# Side-chain substitutions in a minibinder against an acetyltransferase

The target is an acetyltransferase, or possibly one domain of it. The binding site is a mostly helical surface where exposed leucines sit among polar and charged side chains.

Target sequence: MDINIRELHTLEEWTQSFEVMKALRTNLSLESYLSLRQVMTQEGYQLFGLYAEGELVSLAGIRLCTNLYNGRHVFIYDLVTSPHHRSHGYGERLLTSIHEYGREQGAVLVALESGVARKDAHRFYEERMGYTRRSYSFRKEI

Starting binder, 89 residues: MSVEELKKVASELFDEIEAIIAELYGREKRIVNRMAAGAVKLYARALKEKDEAKKKAMLEQTIRMAKQTVKVGRRFRAKQRANGGPPSN

Here is the predicted structure of the unmutated complex.
């Protein structure tokens, strides 16, 4: 199996990743995706892709962060595998690569948020990837 | 030029714009970011356009906007380099 994991840097690479990301961000438009990319990347967002046999099948969007309660850490904003390629362990492979990348960058932990209804994702993180539930996420529109 | 050729030209210009933005700071960086955002919005709309003639016109306009952004960005970069450049790394 030819697996290649790399960061997507260019506008073209992001454009070609849109359909995979849309599987997670179902209301996302291409216009919003590319417009937000510009701001997100300047704020430190990095997009990684897993290519299987040359086809992009999984994405991880992350940021290297530092705050008072997590210290230096990786925050994962987006993790998605194309619906057509699920059950091949691509998400686990990509996430493992992100953990190693974070360690190389001096991160001491990895953190994320997962929607309360995403039960399969919760099992994946807790039972397969060793994550622990720590806190509630609260949001308010302003 | 074909749609594919226009897309490639636009992509290369956006790559250059991003390299320029990475070297800028302050107000000049914000200005070039705003210019780039306008071009990216038109580009994304062009990619969704189904009428080939209209798509090509939108890509050509995107390229004009991106070229102007490069021109302004290069000028700002040169000025900021002459002023001793940004804080290190």
């Amino acid at each position: 199996m030819d697996i290649n994991i790399r960061e997507l840097h260019t506008l073209e690479e992001w454009t070609q990743s849109f359909e995979v990301m849309k599987a997670l961000r179902t209301n996302l438009s291409l216009e919003s995706y590319l417009s937000l990319r510009q701001v997100m990347t300047q704020e430190g967002y990095q997009l990684f892709g897993l290519y299987a046999e040359g086809e992009l099948v999984s994405l991880a969007g992350i940021r290297l962060c530092t705050n008072l309660y997590n210290g230096r850490h990786v925050f994962i904003y987006d993790l998605v595998t194309s619906p057509h390629h699920r059950s091949h362990g691509y998400g686990e492979r990509l996430l493992t690569s992100i953990h190693e990348y974070g360690r190389e960058q001096g991160a001491v932990l990895v953190a994320l948020e997962s929607g309360v209804a995403r039960k399969d994702a919760h099992r994946f993180y807790e039972e397969r990837m060793g994550y622990t539930r720590r806190s509630y996420s609260f949001r308010k529109e302003i | 030029m074909s749609v594919e050729e226009l897309k490639k030209v636009a992509s290369e210009l956006f790559d250059e714009i991003e390299a320029i933005i990475a070297e800028l700071y302050g107000r000049e960086k914000r200005i070039v970011n705003r210019m780039a955002a306008g071009a990216v919005k038109l580009y994304a709309r062009a990619l969704k356009e189904k009428d080939e003639a209209k798509k090509k016109a939108m890509l050509e306009q995107t390229i004009r906007m991106a070229k102007q952004t490069v021109k302004v960005g290069r000028r700002f970069r040169a000025k900021q380099r002459a002023n001793g450049g940004p804080p290190s790394n």

The structures here are computed models, and every verdict on binding is predicted from them rather than measured.

At the start, the binder's first helix meets target Thr10, Leu11 and Arg37. Its second helix also reaches target Leu11 and runs along Leu30, Glu31, Leu34, Gln38 and Gln42. Each mutant is made from, and compared with, the baseline, meaning the best design so far. Only improvements are carried forward.

## Leucine 47 to histidine

Changing leucine 47 to histidine is predicted to make binding no different. The leucine, in helix 2, rests against target Leu30. Histidine keeps that contact and also reaches target Thr15, but the extra contact brings no net benefit, so leucine stays.

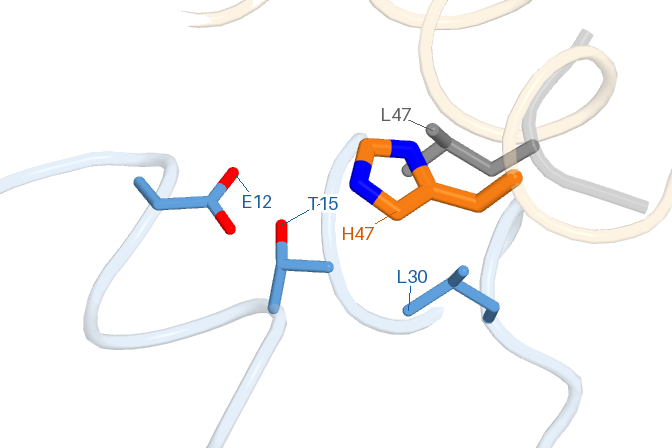
Leucine 47 to histidine, with the old side chain in gray, the new one in orange, and target Glu12, Thr15 and Leu30 in blue. Throughout, dashed lines are the polar contacts of just the one model drawn; some don't hold up in repeat predictions, and the text doesn't count them.

## Alanine 37 to histidine

For the binder carrying alanine 37 to histidine, predicted association is on par with the baseline. This helix 2 position hydrogen-bonds to target Gln38 through its backbone, which either residue can supply. Elsewhere, binder Arg45 loses its salt bridge to target Glu31.

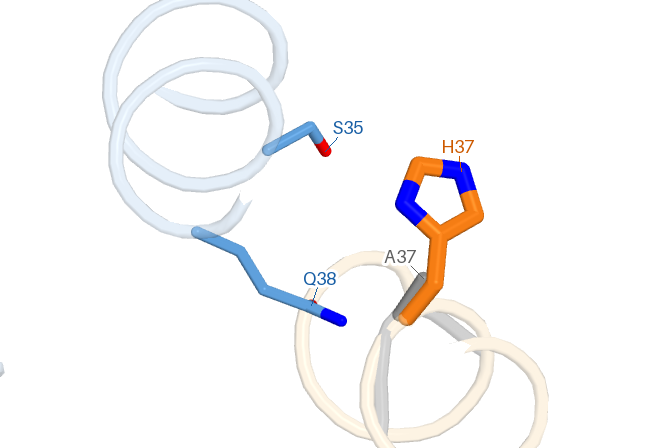
Alanine 37 to histidine, beside target Ser35 and Gln38.

## Asparagine 33 to leucine

Put simply, asparagine 33 to leucine is expected to make this binder stick less tightly. Asn33, in helix 2, hydrogen-bonds to target Gln42 and, through its backbone, to Gln38. Leucine is similar in size, but its side chain cannot hydrogen-bond. That may be the cost, although the mutant cannot be placed reliably on the target.

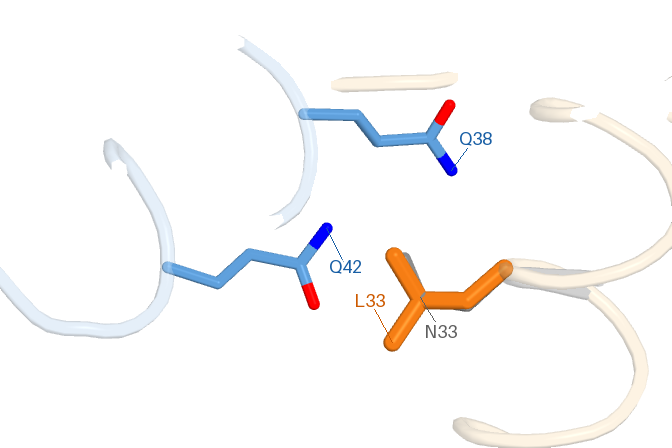
Asparagine 33 to leucine, laid onto the baseline's pose near target Gln38 and Gln42.

## Alanine 44 to valine

There is reason to expect that alanine 44 to valine weakens binding. Ala44, in helix 2, tucks against target Leu30 and Glu31, whereas the mutant has no dependable bound arrangement. A branched side chain probably needs more room than this spot offers.

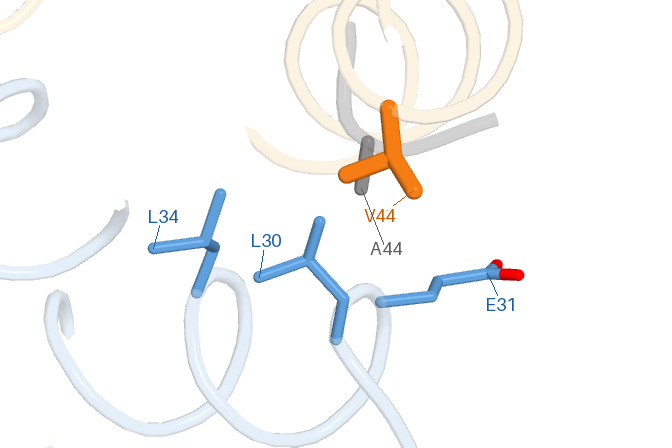
Alanine 44 to valine, with target Leu30, Glu31 and Leu34.

## Asparagine 33 to tyrosine

The prediction for asparagine 33 to tyrosine is a probable impairment. The mutant's position on the target is uncertain, but a bulky ring seems unlikely to reproduce asparagine's hydrogen bonding around target Gln38 and Gln42, even with a hydroxyl at its tip.

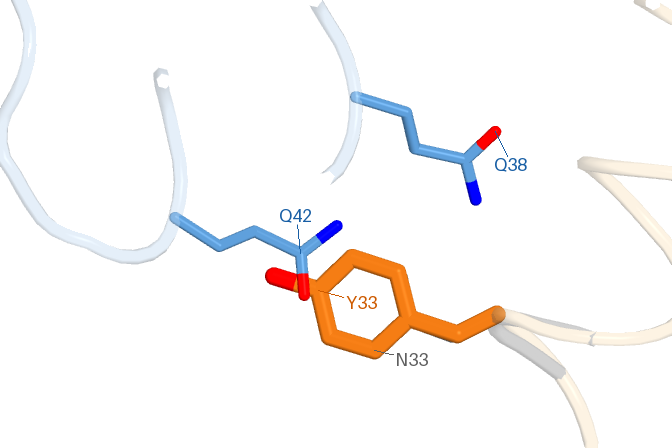
Asparagine 33 to tyrosine, superimposed on the baseline's pose with target Gln38 and Gln42.

## Isoleucine 21 to glutamate

Changing isoleucine 21 to glutamate makes predicted binding weaker. Ile21, in helix 1, only grazes target Gln38 and Gln42, and the mutant yields no trustworthy complex, so the contacts explain little. Perhaps a charge here disturbs the binder's own hydrophobic packing.

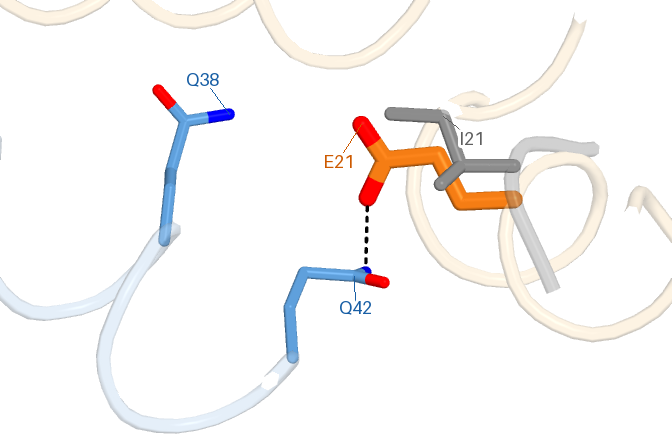
Isoleucine 21 to glutamate, near target Gln38 and Gln42.

## Alanine 37 to aspartate

With alanine 37 changed to aspartate, modelled association is favored over the baseline. The backbone hydrogen bond to target Gln38 gives way to a hydrogen bond with target Ser35, whose hydroxyl is a natural partner for a carboxylate. Binder Val40 also gains contact with target Leu11, and binder Lys41 with target Ser35, suggesting that helix 2 seats better. Asp37 joins the baseline.

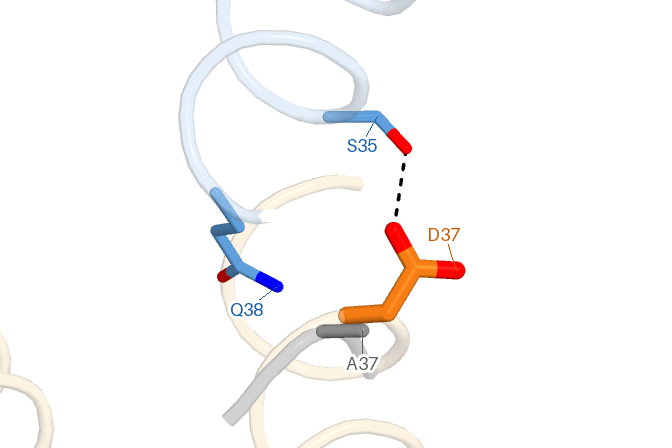
Alanine 37 to aspartate, with target Ser35 and Gln38.

## Glutamate 12 to lysine

Changing the binder's glutamate 12 to lysine is predicted to leave it sticking just as before. Neither side chain at this helix 1 position consistently touches the target, which likely explains why a charge reversal is tolerated. Binder Val40 loses contact with target Leu11 at no evident cost.

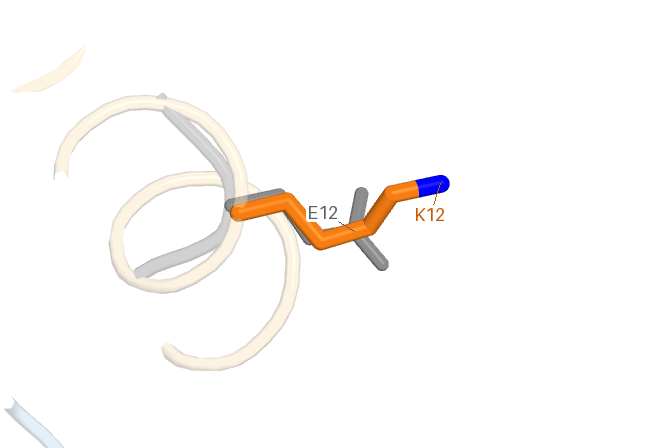
Glutamate 12 to lysine, with no target residue close enough to draw.

## Asparagine 33 to glutamine

Asparagine 33 to glutamine can be expected to weaken binding. The hydrogen bond to target Gln42 fades to a glancing touch, probably because the extra methylene puts the amide out of position. Binder Asp15 gains a hydrogen bond to the backbone of target Leu11, and binder Val40 reaches target Ser35, but these do not compensate.

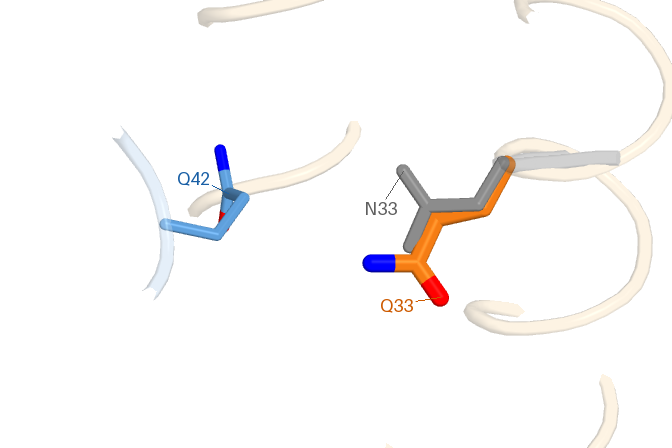
Asparagine 33 to glutamine, beside target Gln42.

## Serine 11 to asparagine

Serine 11 to asparagine is computed to be a probable improvement. Ser11, in helix 1, hardly reaches target Glu12, while the larger asparagine lies against it. Binder Asn33 also picks up hydrogen bonds to target Gln38, including through its backbone, so part of the benefit may be indirect. Asn11 is carried forward alongside Asp37.

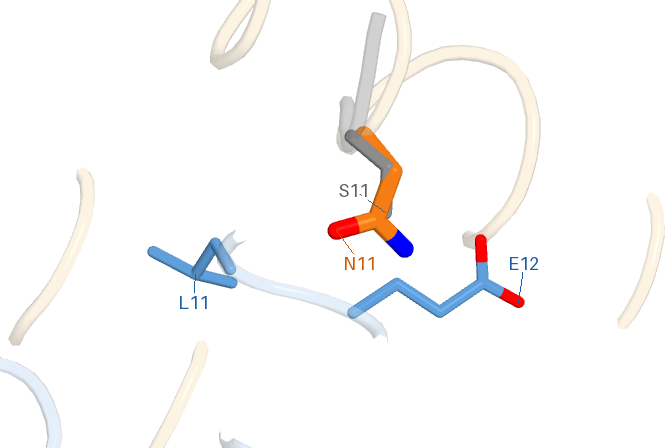
Serine 11 to asparagine, with target Leu11 and Glu12.

## Asparagine 33 to glutamate

Changing asparagine 33 to glutamate makes modelled binding weaker. Glutamate leans on target Gln38 and keeps the backbone hydrogen bond, but loses asparagine's other hydrogen bonds to target Gln38 and Gln42. Together with leucine, tyrosine and glutamine, this suggests that both short length and an amide matter here.

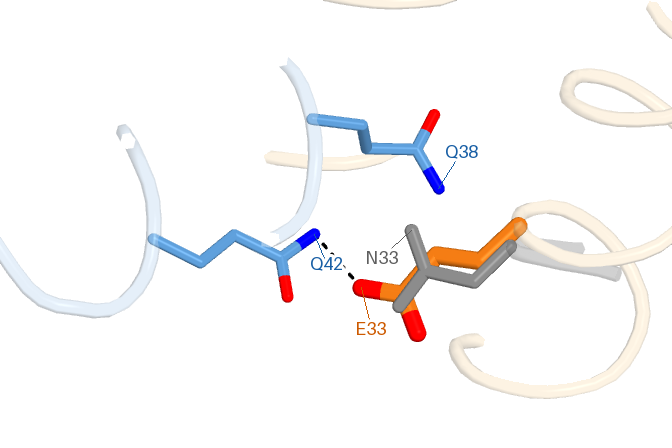
Asparagine 33 to glutamate, near target Gln38 and Gln42.

## Aspartate 37 to glycine

For the binder carrying aspartate 37 to glycine, predicted association is disfavored relative to the baseline. Glycine only brushes target Gln38, and target Ser35 loses both the hydrogen bond and its contact with binder Lys41. This supports a role for the carboxylate, though glycine may also loosen the helix.

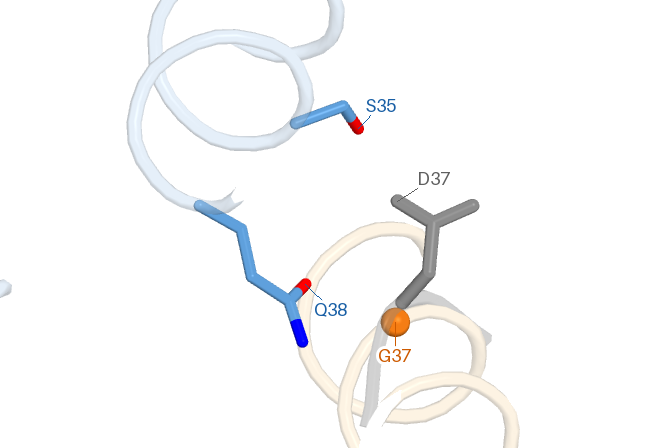
Aspartate 37 to glycine, with target Ser35 and Gln38.

## Glutamine 68 to glutamate

In short, glutamine 68 to glutamate leaves the binder's predicted grip unchanged. The position is in helix 3, and neither residue makes lasting contact with the target, so the new charge presumably has little to act on.

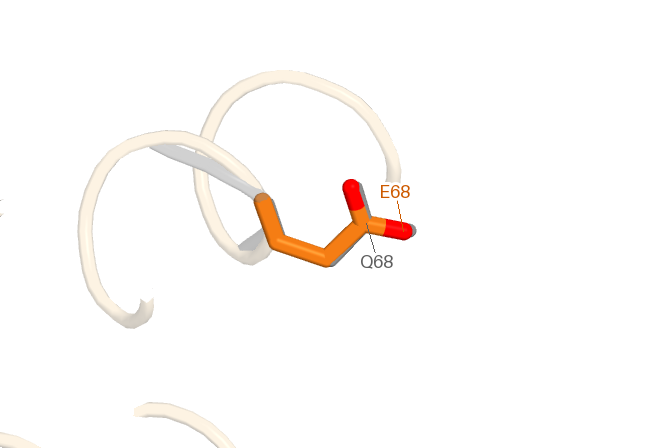
Glutamine 68 to glutamate, with no target residue near enough to show.

## Glutamate 12 to alanine

There is reason to expect that changing the binder's glutamate 12 to alanine neither strengthens nor weakens binding. Like glutamate and lysine, alanine has no steady partner on the target. The interface appears indifferent to the charge here.

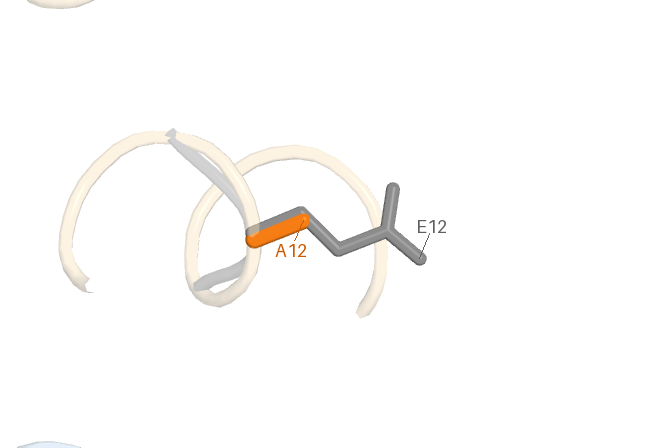
Glutamate 12 to alanine, with no target residue within drawing range.

## Alanine 44 to phenylalanine

For alanine 44 to phenylalanine, the prediction is a large impairment. Alanine's fit against target Leu30 and Glu31 gives way to a complex that cannot be modelled with confidence. Since valine hurts and phenylalanine hurts greatly, crowding is the likely cause.

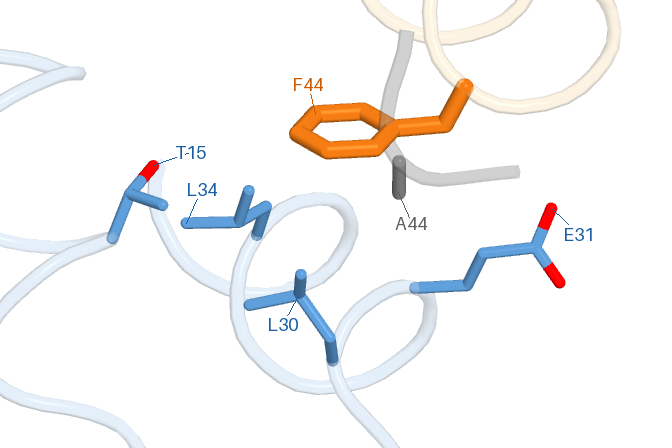
Alanine 44 to phenylalanine, among target Thr15, Leu30, Glu31 and Leu34.

## Tyrosine 43 to phenylalanine

Changing tyrosine 43 to phenylalanine makes computed binding weaker. Either ring reaches from helix 2 to target Leu11. The only chemical difference is the hydroxyl, so it appears to contribute, but the contacts do not show how.

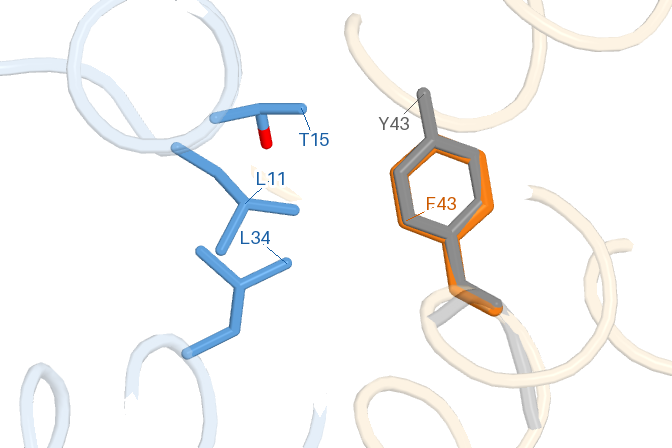
Tyrosine 43 to phenylalanine, with target Leu11, Thr15 and Leu34.

## Phenylalanine 14 to isoleucine

With phenylalanine 14 changed to isoleucine, predicted association is less favorable than in the baseline. This helix 1 position still touches target Leu11, but binder Val40 no longer does, while binder Tyr43 gains contact with target Leu34. The broad, flat ring probably covers target Leu11 better than a branched chain can.

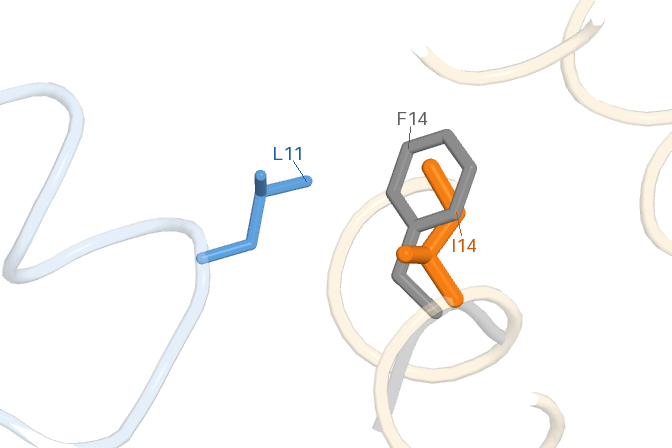
Phenylalanine 14 to isoleucine, beside target Leu11.

## Valine 40 to asparagine

Put simply, valine 40 to asparagine is predicted to make the binder stick far less tightly. Val40, in helix 2, nestles against target Leu11 and Leu34, and the mutant finds no convincing placement. An amide there would likely have to shed water without gaining hydrogen bonds from the leucine side chains.

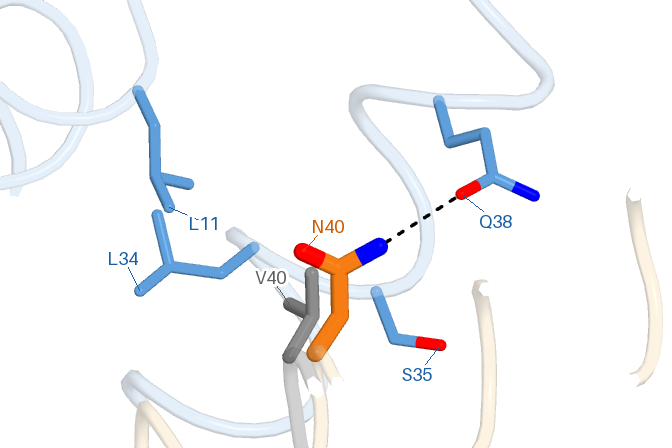
Valine 40 to asparagine, with target Leu11, Leu34, Ser35 and Gln38.

## Glutamate 18 to aspartate

There is reason to expect that glutamate 18 to aspartate strengthens binding. Both residues form a salt bridge from helix 1 to target Arg37, so the contacts alone do not explain the gain. The shorter side chain may give up less freedom when it pairs. Asp18 enters the baseline.

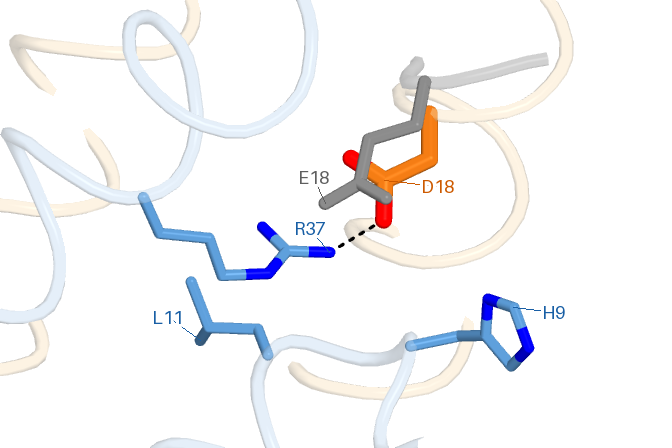
Glutamate 18 to aspartate, with target His9, Leu11 and Arg37.

## What this target wants from a binder

The best design combines serine 11 to asparagine, glutamate 18 to aspartate and alanine 37 to aspartate. It is predicted to bind far better than the start, and its interface is modelled with confidence.

Final sequence: MSVEELKKVANELFDEIDAIIAELYGREKRIVNRMADGAVKLYARALKEKDEAKKKAMLEQTIRMAKQTVKVGRRFRAKQRANGGPPSN

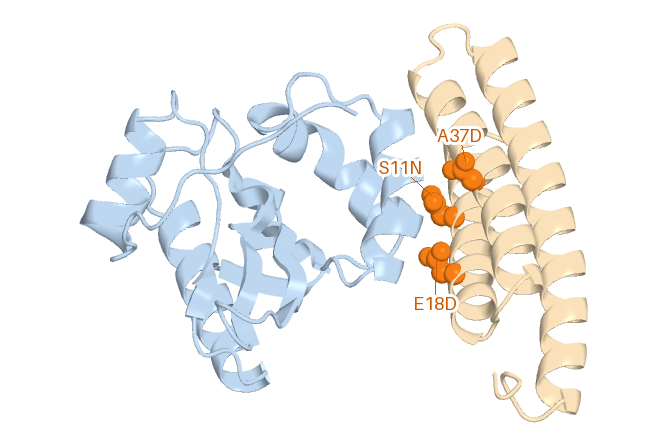
The final complex, with the target in pale blue, the binder in pale orange and the side chains that differ from the start as orange spheres.

The predictions favor a closely fitted hydrophobic center. Binder Phe14 and Tyr43 cover target Leu11, and they do better than isoleucine and phenylalanine respectively. Position 40 is best kept nonpolar, with valine against target Leu11 and Leu34, and position 44 small, with alanine against target Leu30 and Glu31. Binder position 47 is more forgiving, accepting leucine or histidine.

Around that center, the models prefer short polar side chains on the binder: Asn11 against target Glu12, Asp18 paired with target Arg37, Asn33 bonded to target Gln38 and Gln42, and Asp37 bonded to target Ser35.

In the binder, the predictions argue most strongly against a large ring at position 44 or a polar amide at 40. They also disfavor every tested replacement of Asn33, glycine at 37 and glutamate in place of Ile21. Changing the charge at positions 12 and 68, away from the interface, brings no expected gain.